Student: The target is a hemerythrin family protein: MVMQWRDDLATGVELIDSQHQELIARVNRLLTACHEGRGKAEVADIVDFLGHYVVTHFRDEEELQRSVAYPEYDAHKTMHEKFLADYNQLKGQLETEGATVRLVVLVNKVVVDWLVHHISRVDKAFAAYYREQTSNKR

The starting minibinder is: SEKIIERLEKLLEEAIEELKKVGFEKEGIAKIIESGKKDEAIEILDKLDNVRKEAKDLLKKEDDPENKKRIEKIIEKIKKTLDKMQ

Predicted complex (target, then binder):
């Protein structure tokens, strides 16, 4: 299933919104590759991409959350920390075993499903909070 | 050693049959992703990997040519099964 960007996901902060759009694009690239029988060929690319990109994104997002005293900041940060632990375990498996069928399925469960849910539900809730906090109260 | 080989052959057959039941053999990874059976598929793939690892360790210790051929067939069958699933 391909994830689509929607306007209700937008915080209005270009950096954060562009990062979410890039993450969505990379998820869709892997999903398309899996449907076309190229999942093993593409899985290493998304794992490598996430190694740098997601850390920077989580830091930038958490900073924005702190700037508006987001009530759910601690819970949100904990979700990010758990994802990074799971990601590091996956990266280790890629390094030792290579791009296997098992790894492709595992990346879809641990990374793809997580990102889709996190962006479309958890990050959406923050985006709505941020827009409310910054609208009409400048 | 023949008992161990026989056990590995049975485990392999069981794991392959489980893959067929989840629909994995026909459409591979795409079917697993669409079906929501990722946890089941991972469990089965772990079973295959464990059989492969034990078979490789046993092959290192085995001296009998006939038993070596049986172990090599286990390893090759796992490779062929996984190659189909792209």
């Amino acid at each position: 299933m391909v994830m689509q960007w929607r306007d209700d996901l937008a915080t209005g902060v270009e950096l954060i919104d562009s990062q979410h759009q890039e993450l969505i694009a990379r998820v869709n690239r892997l999903l398309t590759a899996c449907h076309e029988g190229r999942g093993k060929a593409e899985v290493a690319d998304i794992v490598d991409f996430l190694g740098h990109y997601v850390v920077t994104h989580f830091r930038d997002e958490e900073e924005l959350q702190r700037s508006v005293a987001y009530p759910e900041y601690d819970a949100h940060k904990t979700m990010h920390e758990k994802f990074l632990a799971d990601y590091n375990q996956l990266k280790g498996q890629l390094e030792t075993e290579g791009a296997t069928v098992r790894l492709v399925v595992l990346v879809n469960k641990v990374v793809v499903d997580w990102l889709v849910h996190h962006i479309s539900r958890v990050d959406k809730a923050f985006a709505a909070y941020y827009r409310e906090q910054t609208s009409n109260k400048r | 050693s023949e008992k161990i080989i026989e056990r590995l052959e049975k485990l392999l057959e069981e794991a392959i049959e489980e893959l067929k039941k989840v629909g994995f053999e026909k459409e591979g990874i795409a079917k697993i992703i669409e079906s929501g059976k990722k946890d089941e598929a991972i469990e089965i793939l772990d079973k295959l990997d464990n059989v492969r690892k034990e078979a490789k360790d046993l092959l290192k210790k085995e001296d009998d040519p006939e038993n070596k051929k049986r172990i090599e067939k286990i390893i090759e069958k796992i490779k062929k099964t996984l190659d189909k699933m792209q």

Tutor: All the structures and binding outcomes here are computed predictions, not measurements.

Student: The first trial changes the binder with E34A. How does it fare?

Tutor: It ranks worse. Glu34, on helix 2, only brushes the target's His35, and alanine makes no lasting contact, so even that light touch may be useful. The starting design remains the template, the best so far, on which each change is made.

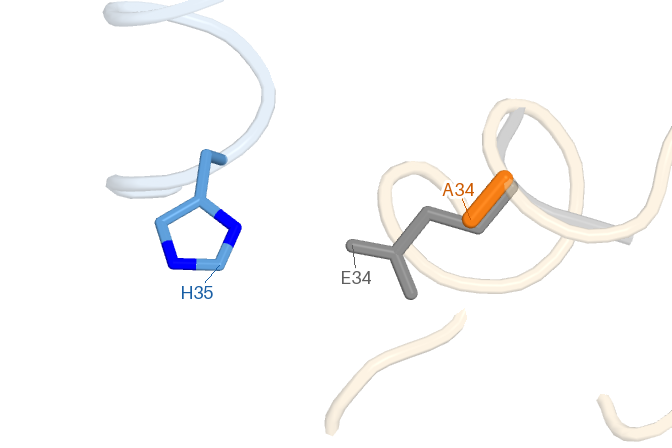
E34A beside the target's His35, with the old side chain gray, the new one orange and target residues blue. Dashes in these pictures mark polar contacts in a single prediction; the text goes by what most predictions agree on, which may be fewer bonds.

Student: What about K38I, on helix 3?

Tutor: That also ranks worse. Lys38 lies against the target's Val105, Asn108 and Lys109 and forms a salt bridge with Asp113. Isoleucine keeps only the Lys109 contact, probably because it lacks both the reach and the charge.

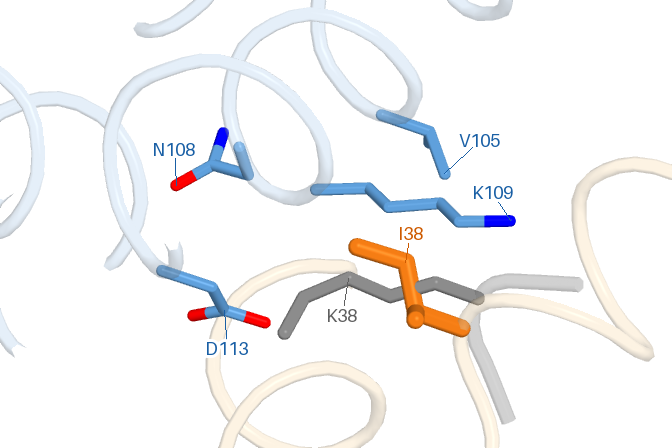
K38I with the target's Val105, Asn108, Lys109 and Asp113.

Student: And G36D, in the loop between those helices?

Tutor: It ranks better and becomes the template. Neither residue touches the target steadily. Elsewhere, the binder's Gln86 gains contact with target Gly37, while its Ile29 loses target Cys34 and Val101. These contacts don't explain the gain.

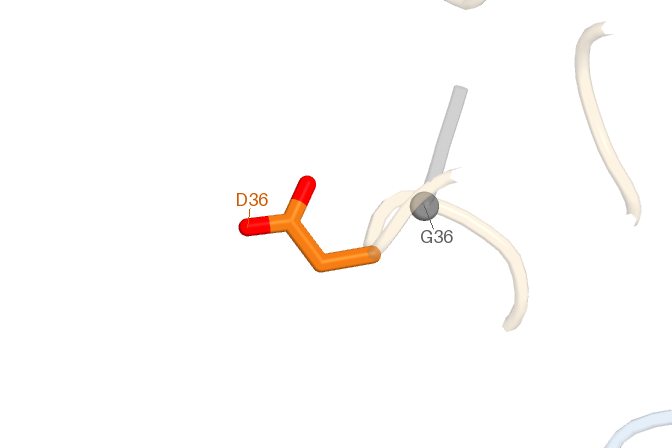
G36D, with no target residue near enough to draw.

Student: What does L45D do?

Tutor: The design ranks far worse. Leu45, on helix 3, rests against the target's Arg102, but with aspartate the binder cannot be placed reliably. The site seems to need nonpolar bulk, despite the positive charge nearby.

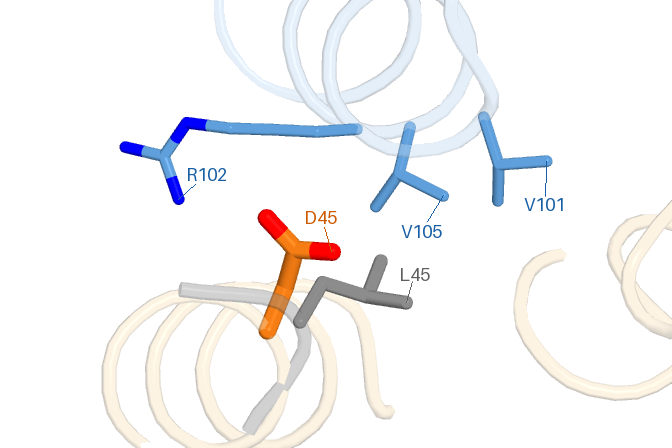
L45D with the target's Val101, Arg102 and Val105.

Student: How about L82H, on helix 4?

Tutor: This one ranks worse. Leucine and histidine both just graze the target's Val101. The binder's Leu45 gains contact with that valine and its Gln86 leaves target Gly37, but no clear cause emerges.

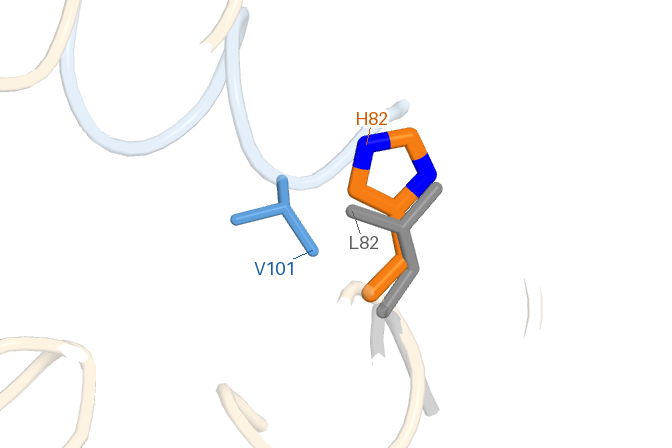
L82H beside the target's Val101.

Student: What happens with E34P?

Tutor: It ranks far worse. In this template, Glu34 touches and hydrogen-bonds to the target's His35. Proline loses both interactions, the binder shifts, and its Ile29 and Ile33 lose target Val104 and Asn108, respectively. Lacking a backbone NH, proline may also disturb helix 2.

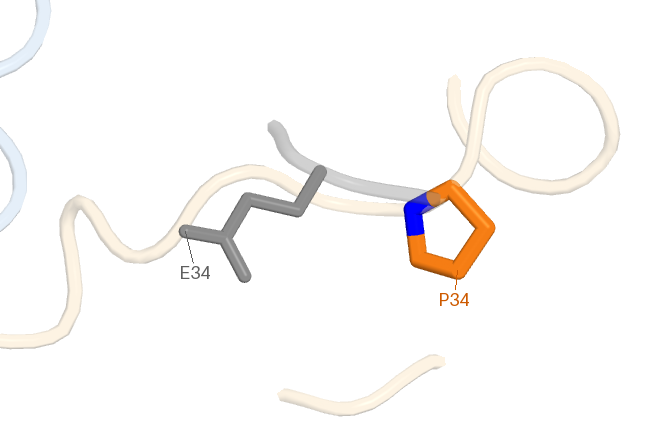
E34P, with the old binder overlaid on the new pose and no target residue close enough to draw.

Student: And Q86Y, at the binder's C-terminus?

Tutor: Tyrosine ranks worse. It still touches the target's Gly37 and Lys40, but loses glutamine's hydrogen bonds to their backbone. That suggests the polar bonds matter here beyond simple contact.

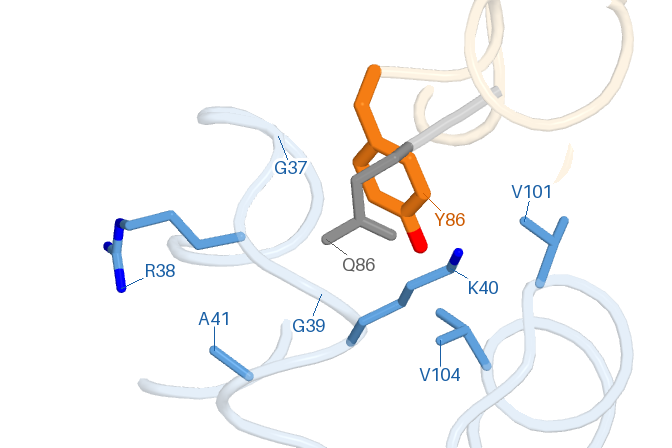
Q86Y with target residues including Gly37, Arg38, Gly39 and Lys40.

Student: How does K38Q compare with the template?

Tutor: It ranks far worse. Glutamine hydrogen-bonds to the target's Asp113 and the backbone of Lys109, but gives up the salt bridge and the contacts with Val105 and Asn108. As with isoleucine, a neutral side chain appears unable to replace lysine.

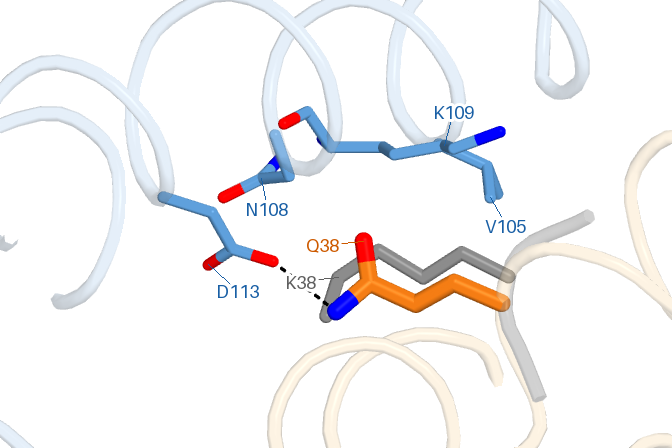
K38Q with the target's Val105, Asn108, Lys109 and Asp113.

Student: What about D39S, next door?

Tutor: The ranking is about the same, so the template stays. Serine still touches the target's Lys109 but cannot form aspartate's salt bridge with it, which implies that this bridge adds little.

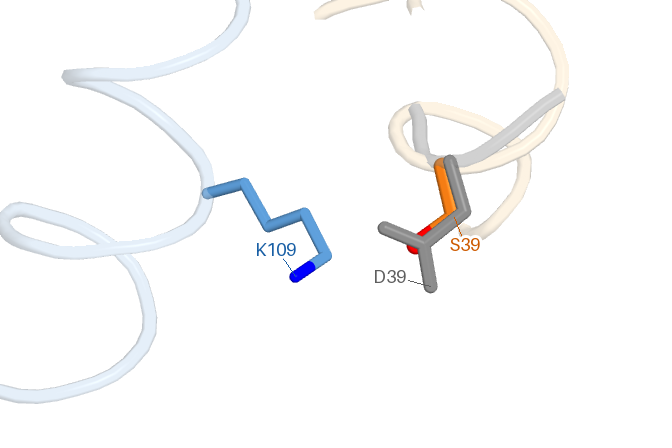
D39S beside the target's Lys109.

Student: And A41R, further along helix 3?

Tutor: That ranks far worse. Ala41 lightly touches the target's Val105, whereas arginine finds no steady partner. Helix 2 gains some contacts, but the binder's Lys38 loses target Val105 and Asn108, and its Asp39 no longer lies against Lys109. The bulky side chain may unsettle helix 3.

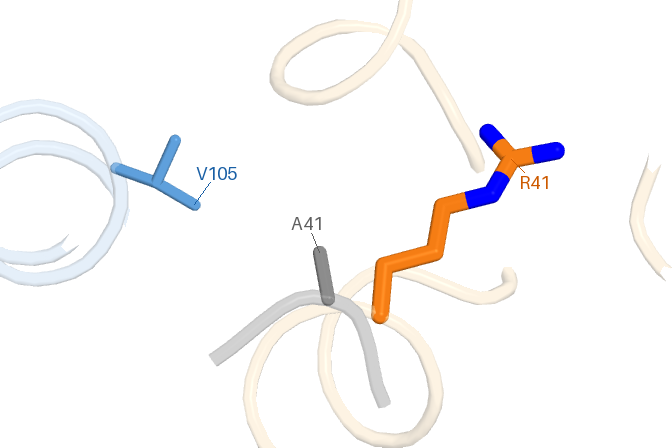
A41R beside the target's Val105.

Student: What comes of E34D?

Tutor: It ranks better, and joins G36D in the template. Aspartate keeps the contact and hydrogen bond with the target's His35. The binder's Ile29 regains target Cys34 and Val101, and its Ile32 meets Val105, although its Gln86 loses Gly37. Unlike alanine or proline, the shorter acid preserves the bond, and it may let helix 2 sit closer.

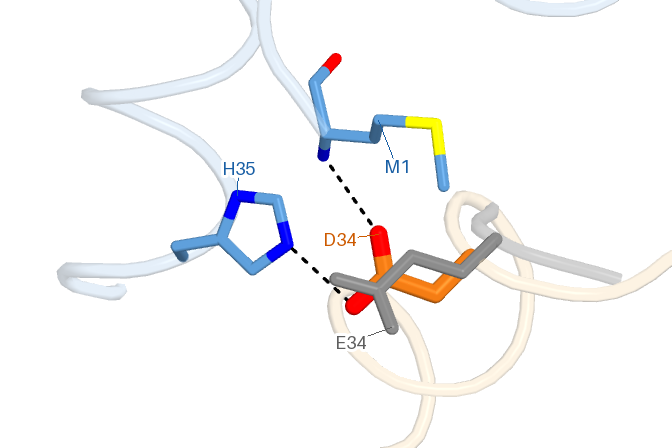
E34D with the target's Met1 and His35.

Student: How does D39E do?

Tutor: It ranks about level and is not kept. Glutamate makes the same contact and salt bridge with the target's Lys109, so the extra length seems immaterial.

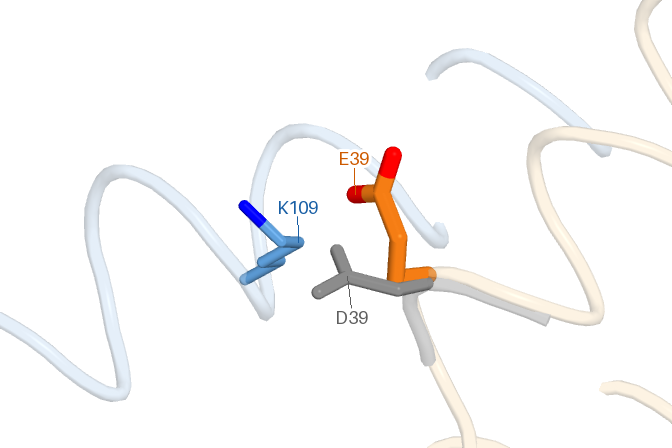
D39E beside the target's Lys109.

Student: And I33Y, on helix 2?

Tutor: This change ranks far worse. Ile33 sits against the target's Cys34, His35 and Asn108. Tyrosine trades His35 for Val104 and Val105, while the binder's Ile29 loses target Cys34 and Val104, and its Ile32 loses Val105. The ring probably crowds its neighbours off this nonpolar patch.

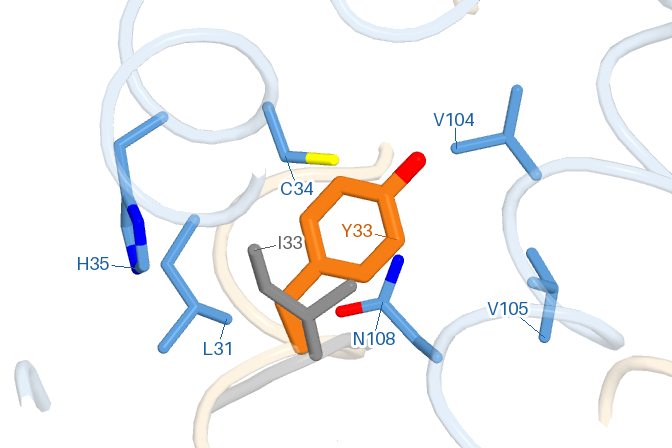
I33Y with the target's Leu31, Cys34, His35, Val104, Val105 and Asn108.

Student: What about L82E?

Tutor: Glutamate ranks better and enters the template. Leu82 touches only the target's Val101. Glu82 keeps that contact, adds Thr100, hydrogen-bonds to the Val101 backbone and forms a salt bridge with target Lys40. The binder's Asp49 also gains a hydrogen bond to Thr100, though helix 3 loses some other contacts. The acid apparently satisfies polar groups that leucine and histidine leave unused.

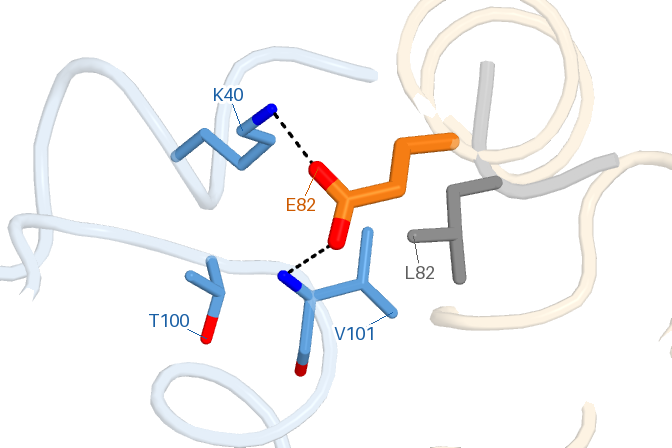
L82E with the target's Lys40, Thr100 and Val101.

Student: What does M85Y do on the same helix?

Tutor: It ranks far worse. Met85 rests on the target's Val101, while tyrosine makes no stable contact, and the binder's Ile29 loses target Cys34. Flexible methionine may fit where a rigid ring cannot.

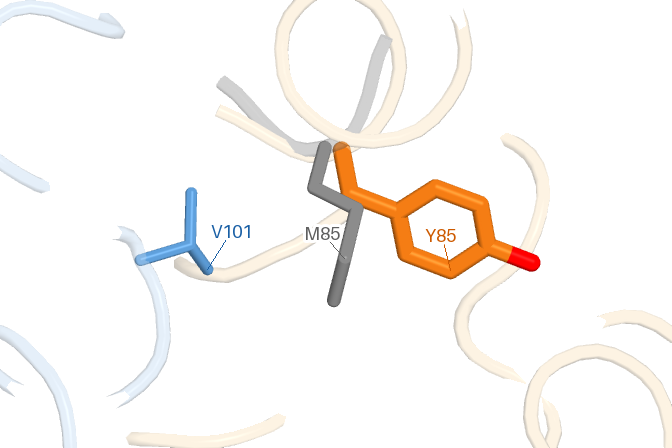
M85Y beside the target's Val101.

Student: And E82D?

Tutor: Aspartate ranks worse, although it keeps glutamate's interactions with the target's Lys40, Thr100 and Val101. Some contacts appear elsewhere, but the binder's Asp49 loses target Thr100 and its Ile42 loses Arg102. Perhaps the shorter acid reaches its partners at helix 3's expense.

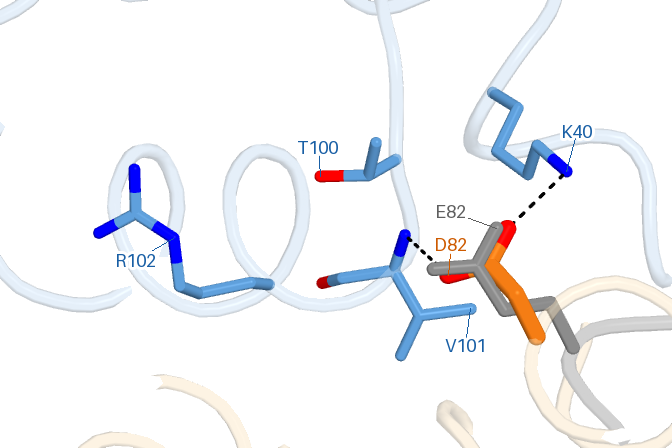
E82D with the target's Lys40, Thr100, Val101 and Arg102.

Student: How does D39W fare?

Tutor: The ranking hardly moves, and Asp39 stays. Tryptophan loses the salt bridge but lies against the target's Leu106 and Lys109. Together with serine and glutamate, it points to a tolerant position.

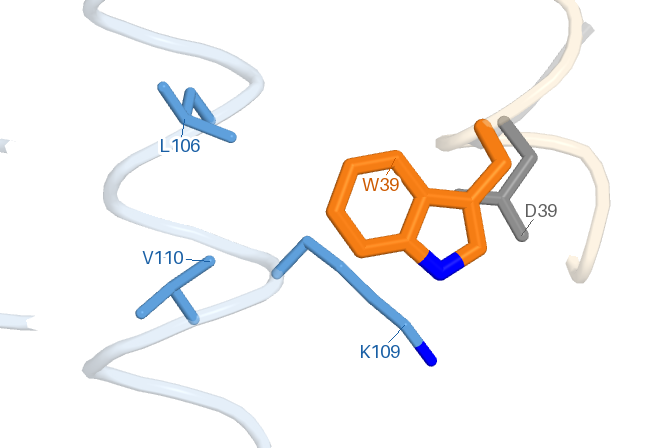
D39W with the target's Leu106, Lys109 and Val110.

Student: Which design is best overall?

Tutor: The one carrying E34D, G36D and L82E, which ranks far better than the start and has a confidently predicted interface.

Its sequence is: SEKIIERLEKLLEEAIEELKKVGFEKEGIAKIIDSDKKDEAIEILDKLDNVRKEAKDLLKKEDDPENKKRIEKIIEKIKKTEDKMQ

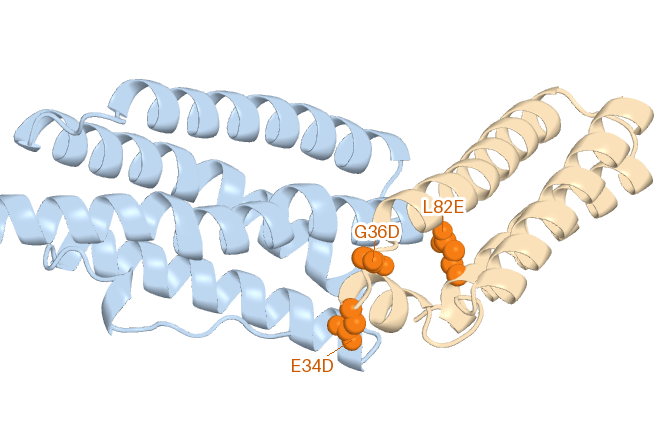
The whole final complex, with the target pale blue, the binder pale orange and the side chains that differ from the start as orange spheres.

Student: So what does this target want from a binder?

Tutor: The predictions favor aliphatic side chains over the target's Cys34, Val101, Val104, Val105 and Leu106, supplied by the binder's Ile29, Ile32, Ile33, Ile42, Leu45 and Met85. Of these, the trials test only positions 33, 45 and 85.

Around that core, they favor polar binder residues of suitable length: Asp34 for the target's His35, Lys38 for its Asp113, Glu82 for its Lys40 and Val101 backbone, and Gln86 for the backbone around its Lys40. The binder's Asp46 and Asp49, both untested, pair with target Arg102. Aspartate is preferred to glycine at binder position 36 for unclear reasons, while position 39 accepts varied side chains.

In the binder, the predictions argue against tyrosine at 33, 85 or 86, arginine at 41, aspartate at 45, alanine or proline at 34, histidine or a shortened acid at 82, and neutral replacements for Lys38.